Biochemist: This site mixes exposed hydrophobic side chains with many carboxylates, so a binder faces the problem of covering greasy surface without stranding charges away from water. The target is an ankyrin repeat domain-containing protein from Streptomyces.

Its sequence is: MEINEYETLSMLLASGADPDEVCFELTLLTHAIDLEGDGHLQTNYPLNTASTAILLAYGADPRLPAIDGETPLQIADYYHHEPAQRLLQRFLALTPAKSPGSARDG

The starting minibinder, 70 residues long, is: MSEREREEALAMVRIMSSFRILIILPLTYKMVKELKREGREEEAAELKRFGREALEIYRERRKRRRARRQ

The predicted pose of the binder on its target:
């Protein structure tokens, strides 16, 4: 991946784009992890977490699944993507799970 | 976007990396929303069709990648 692509992602998110918005049935975080893992497998270069880290830093929900139901952790586990697993676990600890009934008494 | 313009844009998408396709989809989606907000529904629909076709290119590459690792 070229450095310009990381800068483009950062500028998109810094301009206020929602990292969790479903665009054409696609969620960015899960697919970023998928591409990082696949890039390692195809090239044998070290696992890259840059796009995953950028998304999480701008508030991507570490629990948000892809449209087919795979969660970010499930994809990271599939690739044995330890750097992504550590980042996801850190952000999971910092962000409570979304809950439709987070209000106590209705 | 005319049919020819869409075909030319998709030819460019076919030479992009999968990560670059992943980045252009939210940009395209933002443009679709802006066109709809401006009342330009036909242009928004055409751009949305482009975005769906670009997504299909991404999905086919992903399927091929996963099939090779079986």
């Amino acid at each position: 991946m070229e450095i310009n692509e990381y800068e483009t992602l950062s500028m998109l998110l810094a301009s206020g784009a929602d990292p969790d918005e479903v665009c054409f049935e696609l969620t960015l975080l899960t697919h970023a992890i998928d591409l990082e893992g696949d890039g390692h497998l195809q090239t044998n270069y070290p696992l890259n977490t840059a796009s995953t880290a950028i998304l999480l830093a701008y508030g991507a929900d570490p629990r948000l699944p892809a449209i087919d139901g795979e969660t970010p952790l499930q994809i990271a586990d599939y690739y044995h993507h330890e750097p992504a697993q550590r980042l996801l676990q850190r952000f999971l600890a910092l962000t409570p799970a979304k809950s439709p009934g987070s209000a106590r008494d209705g | 976007m005319s049919e020819r313009e869409r075909e030319e844009a998709l030819a460019m998408v076919r030479i992009m990396s999968s990560f670059r396709i992943l980045i252009i989809l939210p940009l395209t989606y933002k443009m679709v929303k802006e066109l709809k907000r401006e009342g330009r529904e036909e242009e928004a629909a055409e751009l949305k069709r482009f975005g769906r076709e670009a997504l299909e290119i991404y999905r086919e590459r992903r399927k091929r990648r996963r099939a090779r690792r079986q």

Structural biologist: Every structure and outcome here is a model's prediction, with no measurement behind it.

Biochemist: With that start as the baseline, what do the binder mutations I23->V/R65->F do?

Structural biologist: The design ranks lower. I23 rests against target E5 and T8, while R65 forms salt bridges with target D34 and D38. The variant has no reliable pose, but valine offers less reach and phenylalanine no charge, so either could be responsible.

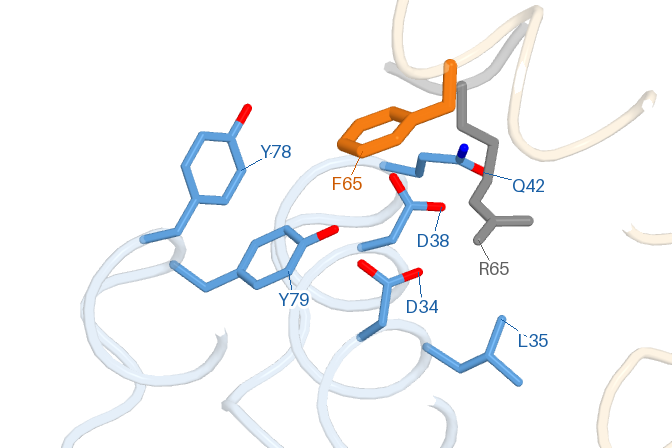
R65->F overlaid on the earlier pose, with the old side chain gray, the new one orange, and target residues including D34 and D38 blue. In every panel, a dashed line is a polar contact in that particular model; the discussion ignores those that don't recur across predictions.

Biochemist: And R20->E?

Structural biologist: Computed binding goes down. R20 pairs with target E5, and a glutamate would presumably repel that partner, though its placement is uncertain.

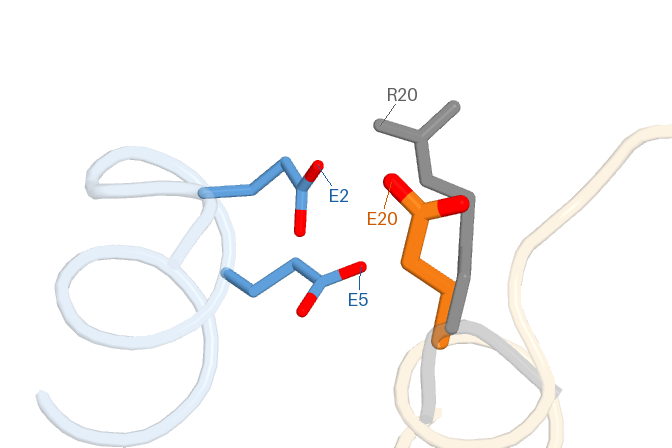
R20->E beside target E2 and E5.

Biochemist: What about L25->M/Y58->A?

Structural biologist: The pair is predicted to be deleterious. L25 touches target F24; Y58 covers target L26, H31 and L35 and hydrogen-bonds to H31. No dependable pose emerges. Removing the ring is the more drastic chemistry, but the mutations aren't separated.

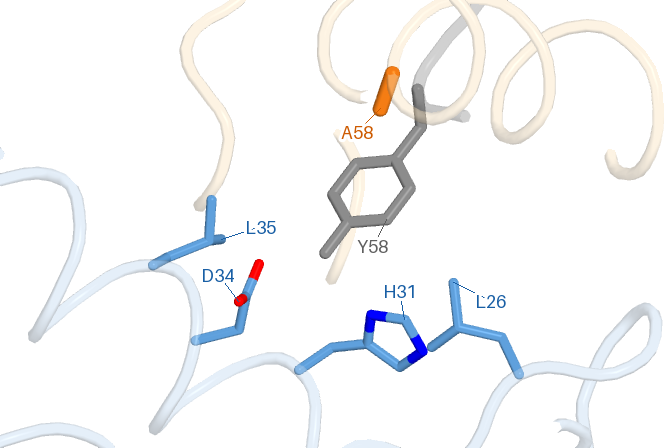
Y58->A overlaid on the earlier pose, with target L26, H31, D34 and L35.

Biochemist: How does R66->E fare?

Structural biologist: It is less likely to bind, by the model. R66 bridges to target D34 and E70. The new arrangement is unresolved, but another carboxylate probably suits this acidic patch poorly.

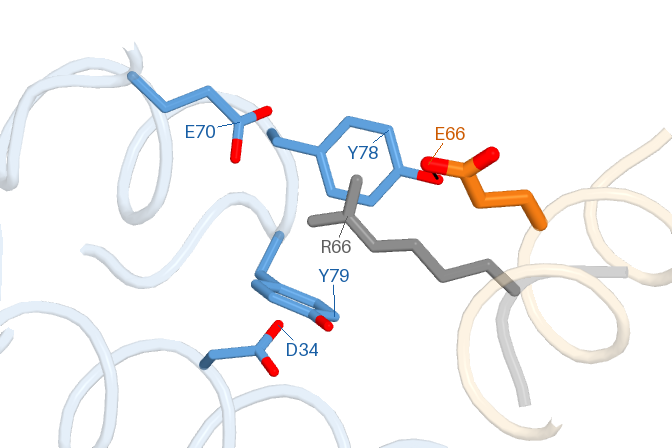
R66->E near target D34, E70, Y78 and Y79.

Biochemist: And F19->L/L22->A?

Structural biologist: That ranks below the baseline. F19 contacts target M1, E5, L35 and S51, and L22 nestles among target L26, L28, H31 and L35. Shrinking both may leave hydrophobic surface uncovered, although the model cannot place the variant with confidence.

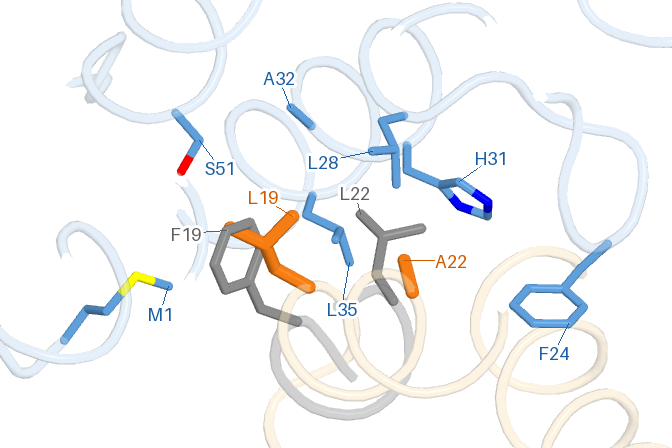
F19->L/L22->A with target residues including M1, L28, H31 and L35.

Biochemist: What happens with E7->Q/L25->A?

Structural biologist: Computed binding falls. E7, on the binder's first helix, has no steady target partner, whereas L25 lies against target F24. That makes the shortened leucine my suspect, with no trustworthy pose to confirm it.

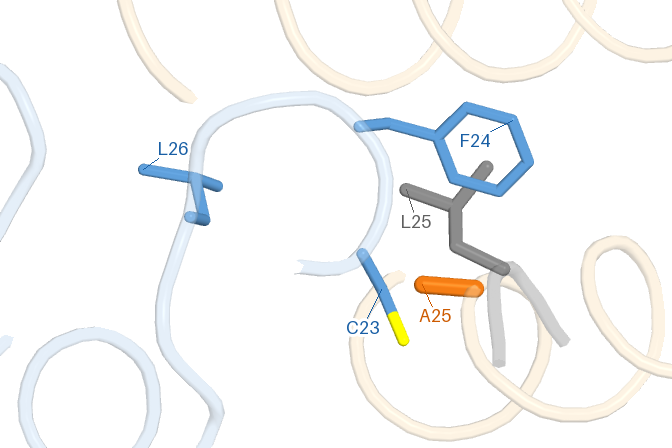
L25->A beside target C23, F24 and L26.

Biochemist: And T28->Y/R52->V?

Structural biologist: This design ranks lower too. T28 and R52 reach target F24 from the binder's second and third helices. Tyrosine might crowd that ring, or valine fall short of it; the new contacts are uncertain.

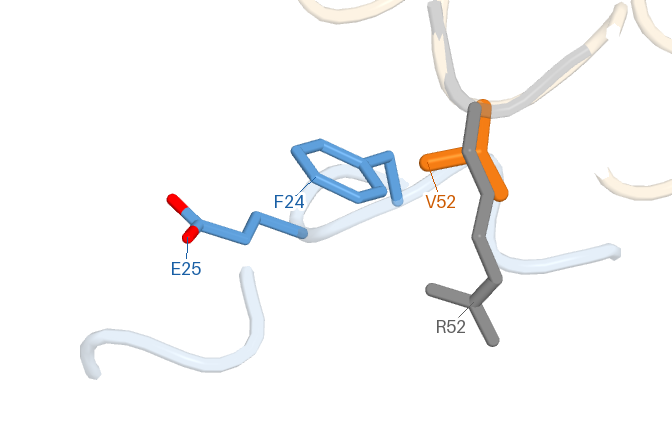
R52->V near target F24 and E25.

Biochemist: What does P26->H do?

Structural biologist: It ranks far higher and becomes the baseline. Proline touches target L12 and L28; histidine lies against target C23 and L28. Binder K30 gains a hydrogen bond to the backbone of target S15, while R62 and R66 lose their bridges to target E70. Replacing a mid-helix proline plausibly steadies the binder's second helix, and the imidazole may fit this partly polar spot better.

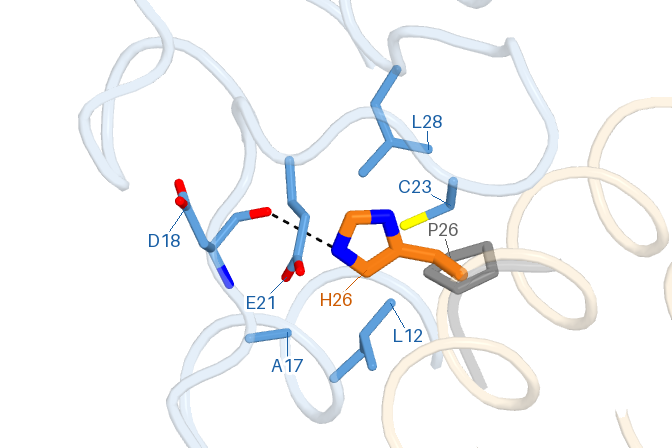
P26->H among target L12, D18, E21, C23 and L28.

Biochemist: On that baseline, what about Y29->H?

Structural biologist: It is predicted to be about neutral, so tyrosine stays. Both rings contact target E21, C23 and F24, and histidine adds a hydrogen bond to E21. Binder R62 regains target E70 as K30 loses target S15, so the changes may cancel.

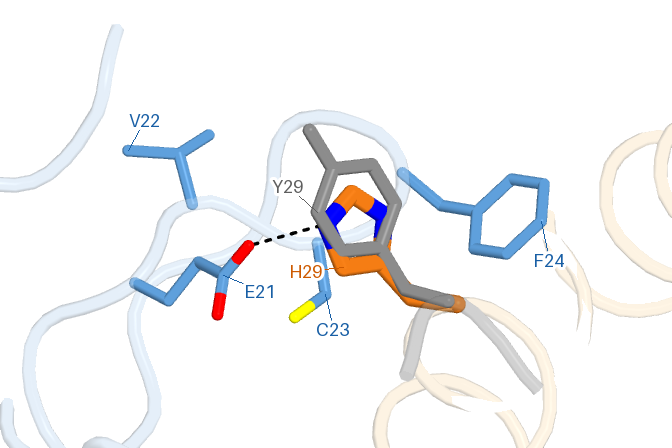
Y29->H beside target E21, V22, C23 and F24.

Biochemist: And L25->P/R52->E?

Structural biologist: Computed binding drops sharply. Both original residues touch target F24, and the variant has no convincing pose. Proline could distort the binder's helix, while glutamate brings negative charge toward an acidic target.

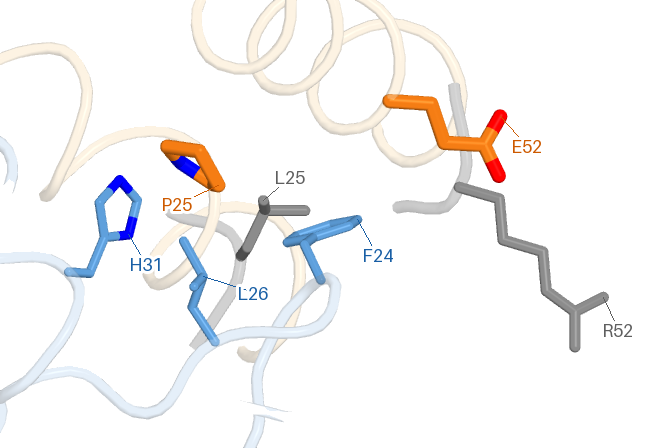
L25->P/R52->E with target F24, L26 and H31.

Biochemist: How about L55->S/Y58->Q?

Structural biologist: By the model, it is far less likely to bind. L55 covers target F24 and L26, and Y58 meets target L26 and hydrogen-bonds to H31. The polar replacements probably give up that hydrophobic cover, though their positions can't be established.

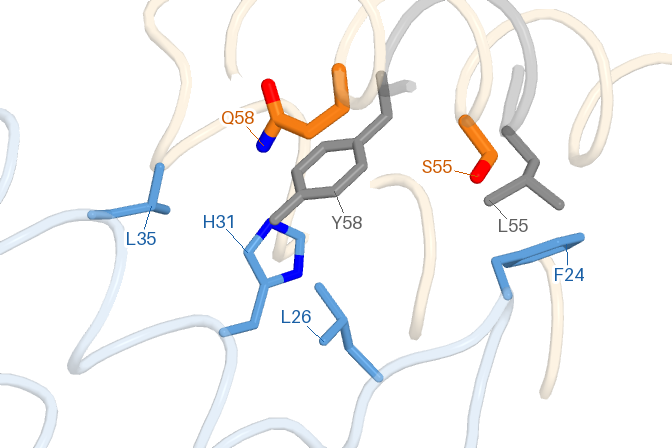
L55->S/Y58->Q with target F24, L26, H31 and L35.

Biochemist: What comes of S18->I?

Structural biologist: It ranks far lower. Serine touches target L35; isoleucine also reaches target E36, and the pose shifts. Despite some new contacts, binder F19 loses target L35, L22 loses target L26, and H26 loses target C23. The branched side chain seems too bulky for the original fit.

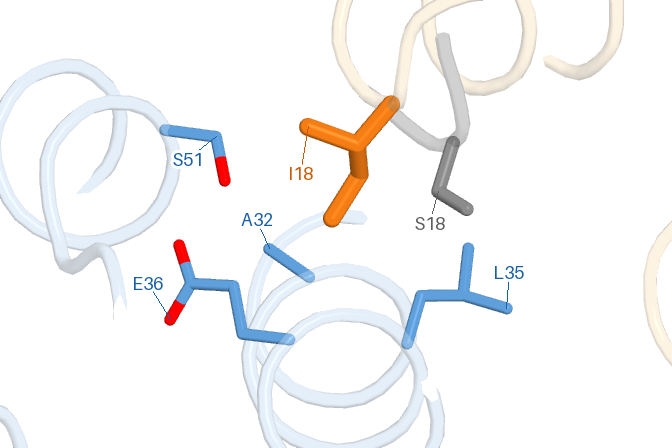
S18->I with the old binder overlaid on the new pose, near target A32, L35, E36 and S51.

Biochemist: And F19->L/K48->W?

Structural biologist: Computed binding goes up, and both mutations are carried forward. Leucine keeps target E5 and S51, trading target M1, L9 and L35 for Y6. Tryptophan contacts target F24 as lysine does, perhaps with a broader face. Binder L22 moves from target L26 and L28 to L35, and K30 loses its bond to target S15. F19->L also appears in the lower-ranked design with L22->A, so neither mutation here earns sole credit.

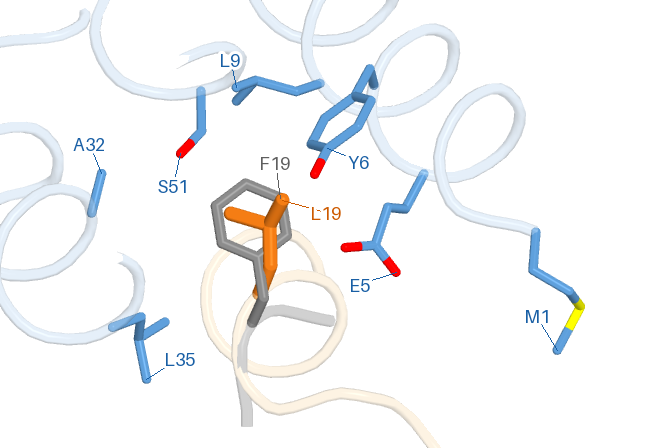
F19->L among target residues including E5, Y6, L35 and S51.

Biochemist: What about L22->F?

Structural biologist: That is predicted to be strongly deleterious. L22 now sits against target H31 and L35. I suspect there is too little room for a rigid ring, but no reliable pose shows it.

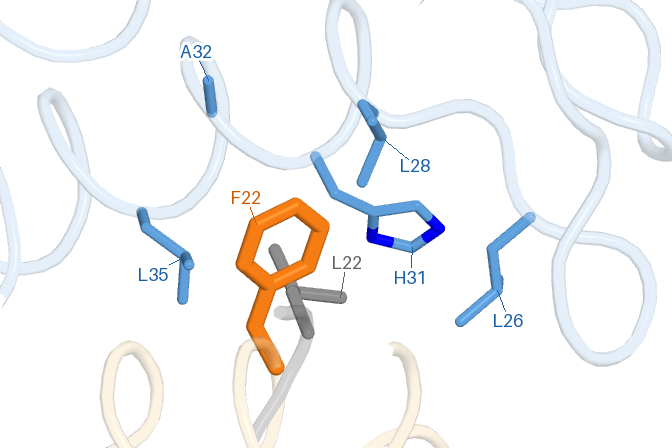
L22->F among target L26, L28, H31, A32 and L35.

Biochemist: And K30->R/L55->F?

Structural biologist: The design ranks higher and is the new baseline. Lysine only grazes target S15 and A17, whereas arginine hydrogen-bonds to S15 and rests on A17. Phenylalanine retains leucine's partners, target F24 and L26. Elsewhere, binder R62 gains a bridge to target D68, and R59 loses one to target E25. Either arginine's reach or the larger hydrophobic face could explain the gain.

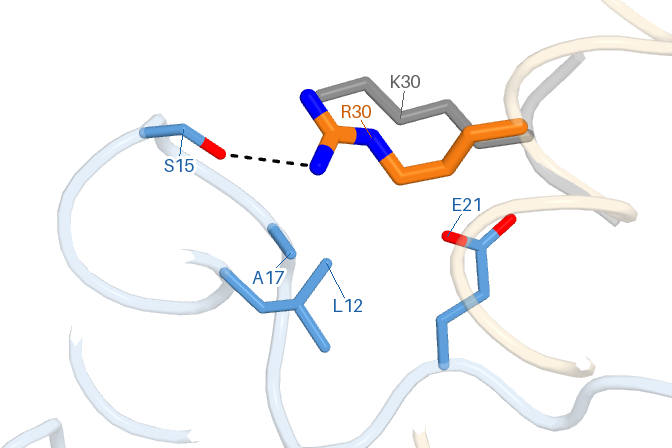
K30->R near target L12, S15, A17 and E21.

Biochemist: How does H26->I/Y29->H compare?

Structural biologist: Computed binding falls steeply. In this baseline, H26 touches target L12, E21, C23 and L28 and hydrogen-bonds to the backbone of target D18. Isoleucine keeps only L12 and L28. Binder H29 bonds to target E21 but lacks tyrosine's contact with target F24, and the pose shifts. Since Y29->H alone is about neutral on an earlier baseline, losing H26 is the likelier cause.

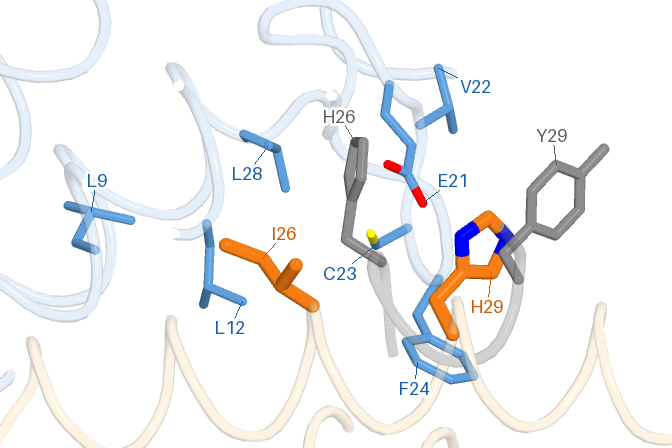
H26->I/Y29->H with target residues including L12, E21, C23, F24 and L28.

Biochemist: And R65->K/Q70->I?

Structural biologist: It ranks lower, leaving the baseline unchanged. R65 lies along target D34, L35 and D38 and bridges to D34, while Q70 merely brushes target Y78. Neither replacement holds a steady contact, and among other changes binder H26 loses its bond to target D18. Charge alone may not substitute for arginine's shape, though that mutation isn't isolated.

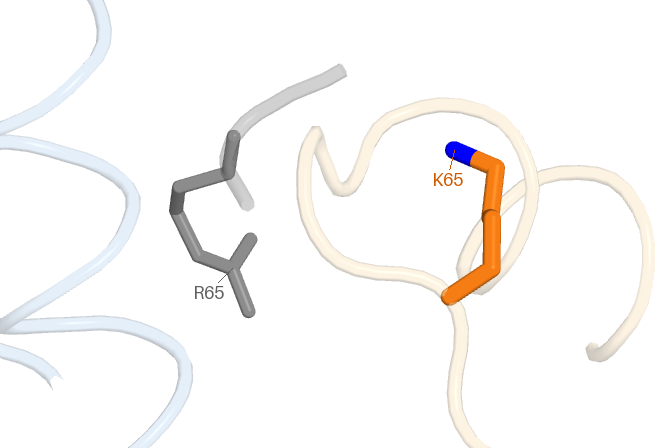
R65->K with the old binder overlaid on the new pose and no target residue close enough to draw.

Biochemist: Which design ranks highest overall?

Structural biologist: The one carrying F19->L/P26->H/K30->R/K48->W/L55->F, which ranks far above the start and has a confidently predicted interface.

Its sequence is: MSEREREEALAMVRIMSSLRILIILHLTYRMVKELKREGREEEAAELWRFGREAFEIYRERRKRRRARRQ

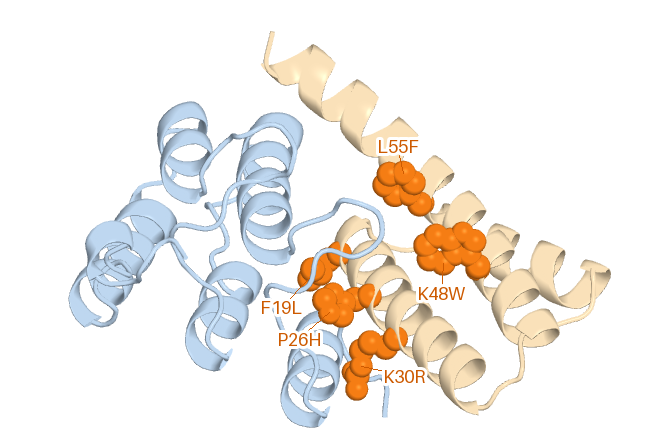
The whole final complex, with the target pale blue, the binder pale orange, and side chains that differ from the start as orange spheres.

Biochemist: So what does this target want from a binder?

Structural biologist: The predictions favor two helices presenting a hydrophobic center with polar and positive edges. The clearest preference is histidine at binder position 26, which can both lie against target L12, C23 and L28 and hydrogen-bond to the target's backbone.

Around target F24, L26 and H31, they favor large hydrophobic or aromatic side chains: binder L25, W48, F55 and Y58, with tyrosine or histidine at 29. Binder L19 and R30 also belong to the best design, but like W48 and F55 they are supported only by paired mutations. Arginine is favored at binder position 20, near target E5, and at 65 and 66, facing the acidic patch around target D34 and D68.

They disfavor glutamate at binder positions 20 and 66, extra bulk at 18 and 22, and proline within the second helix. Less certainly, they also argue against trimming the hydrophobic center or making it polar.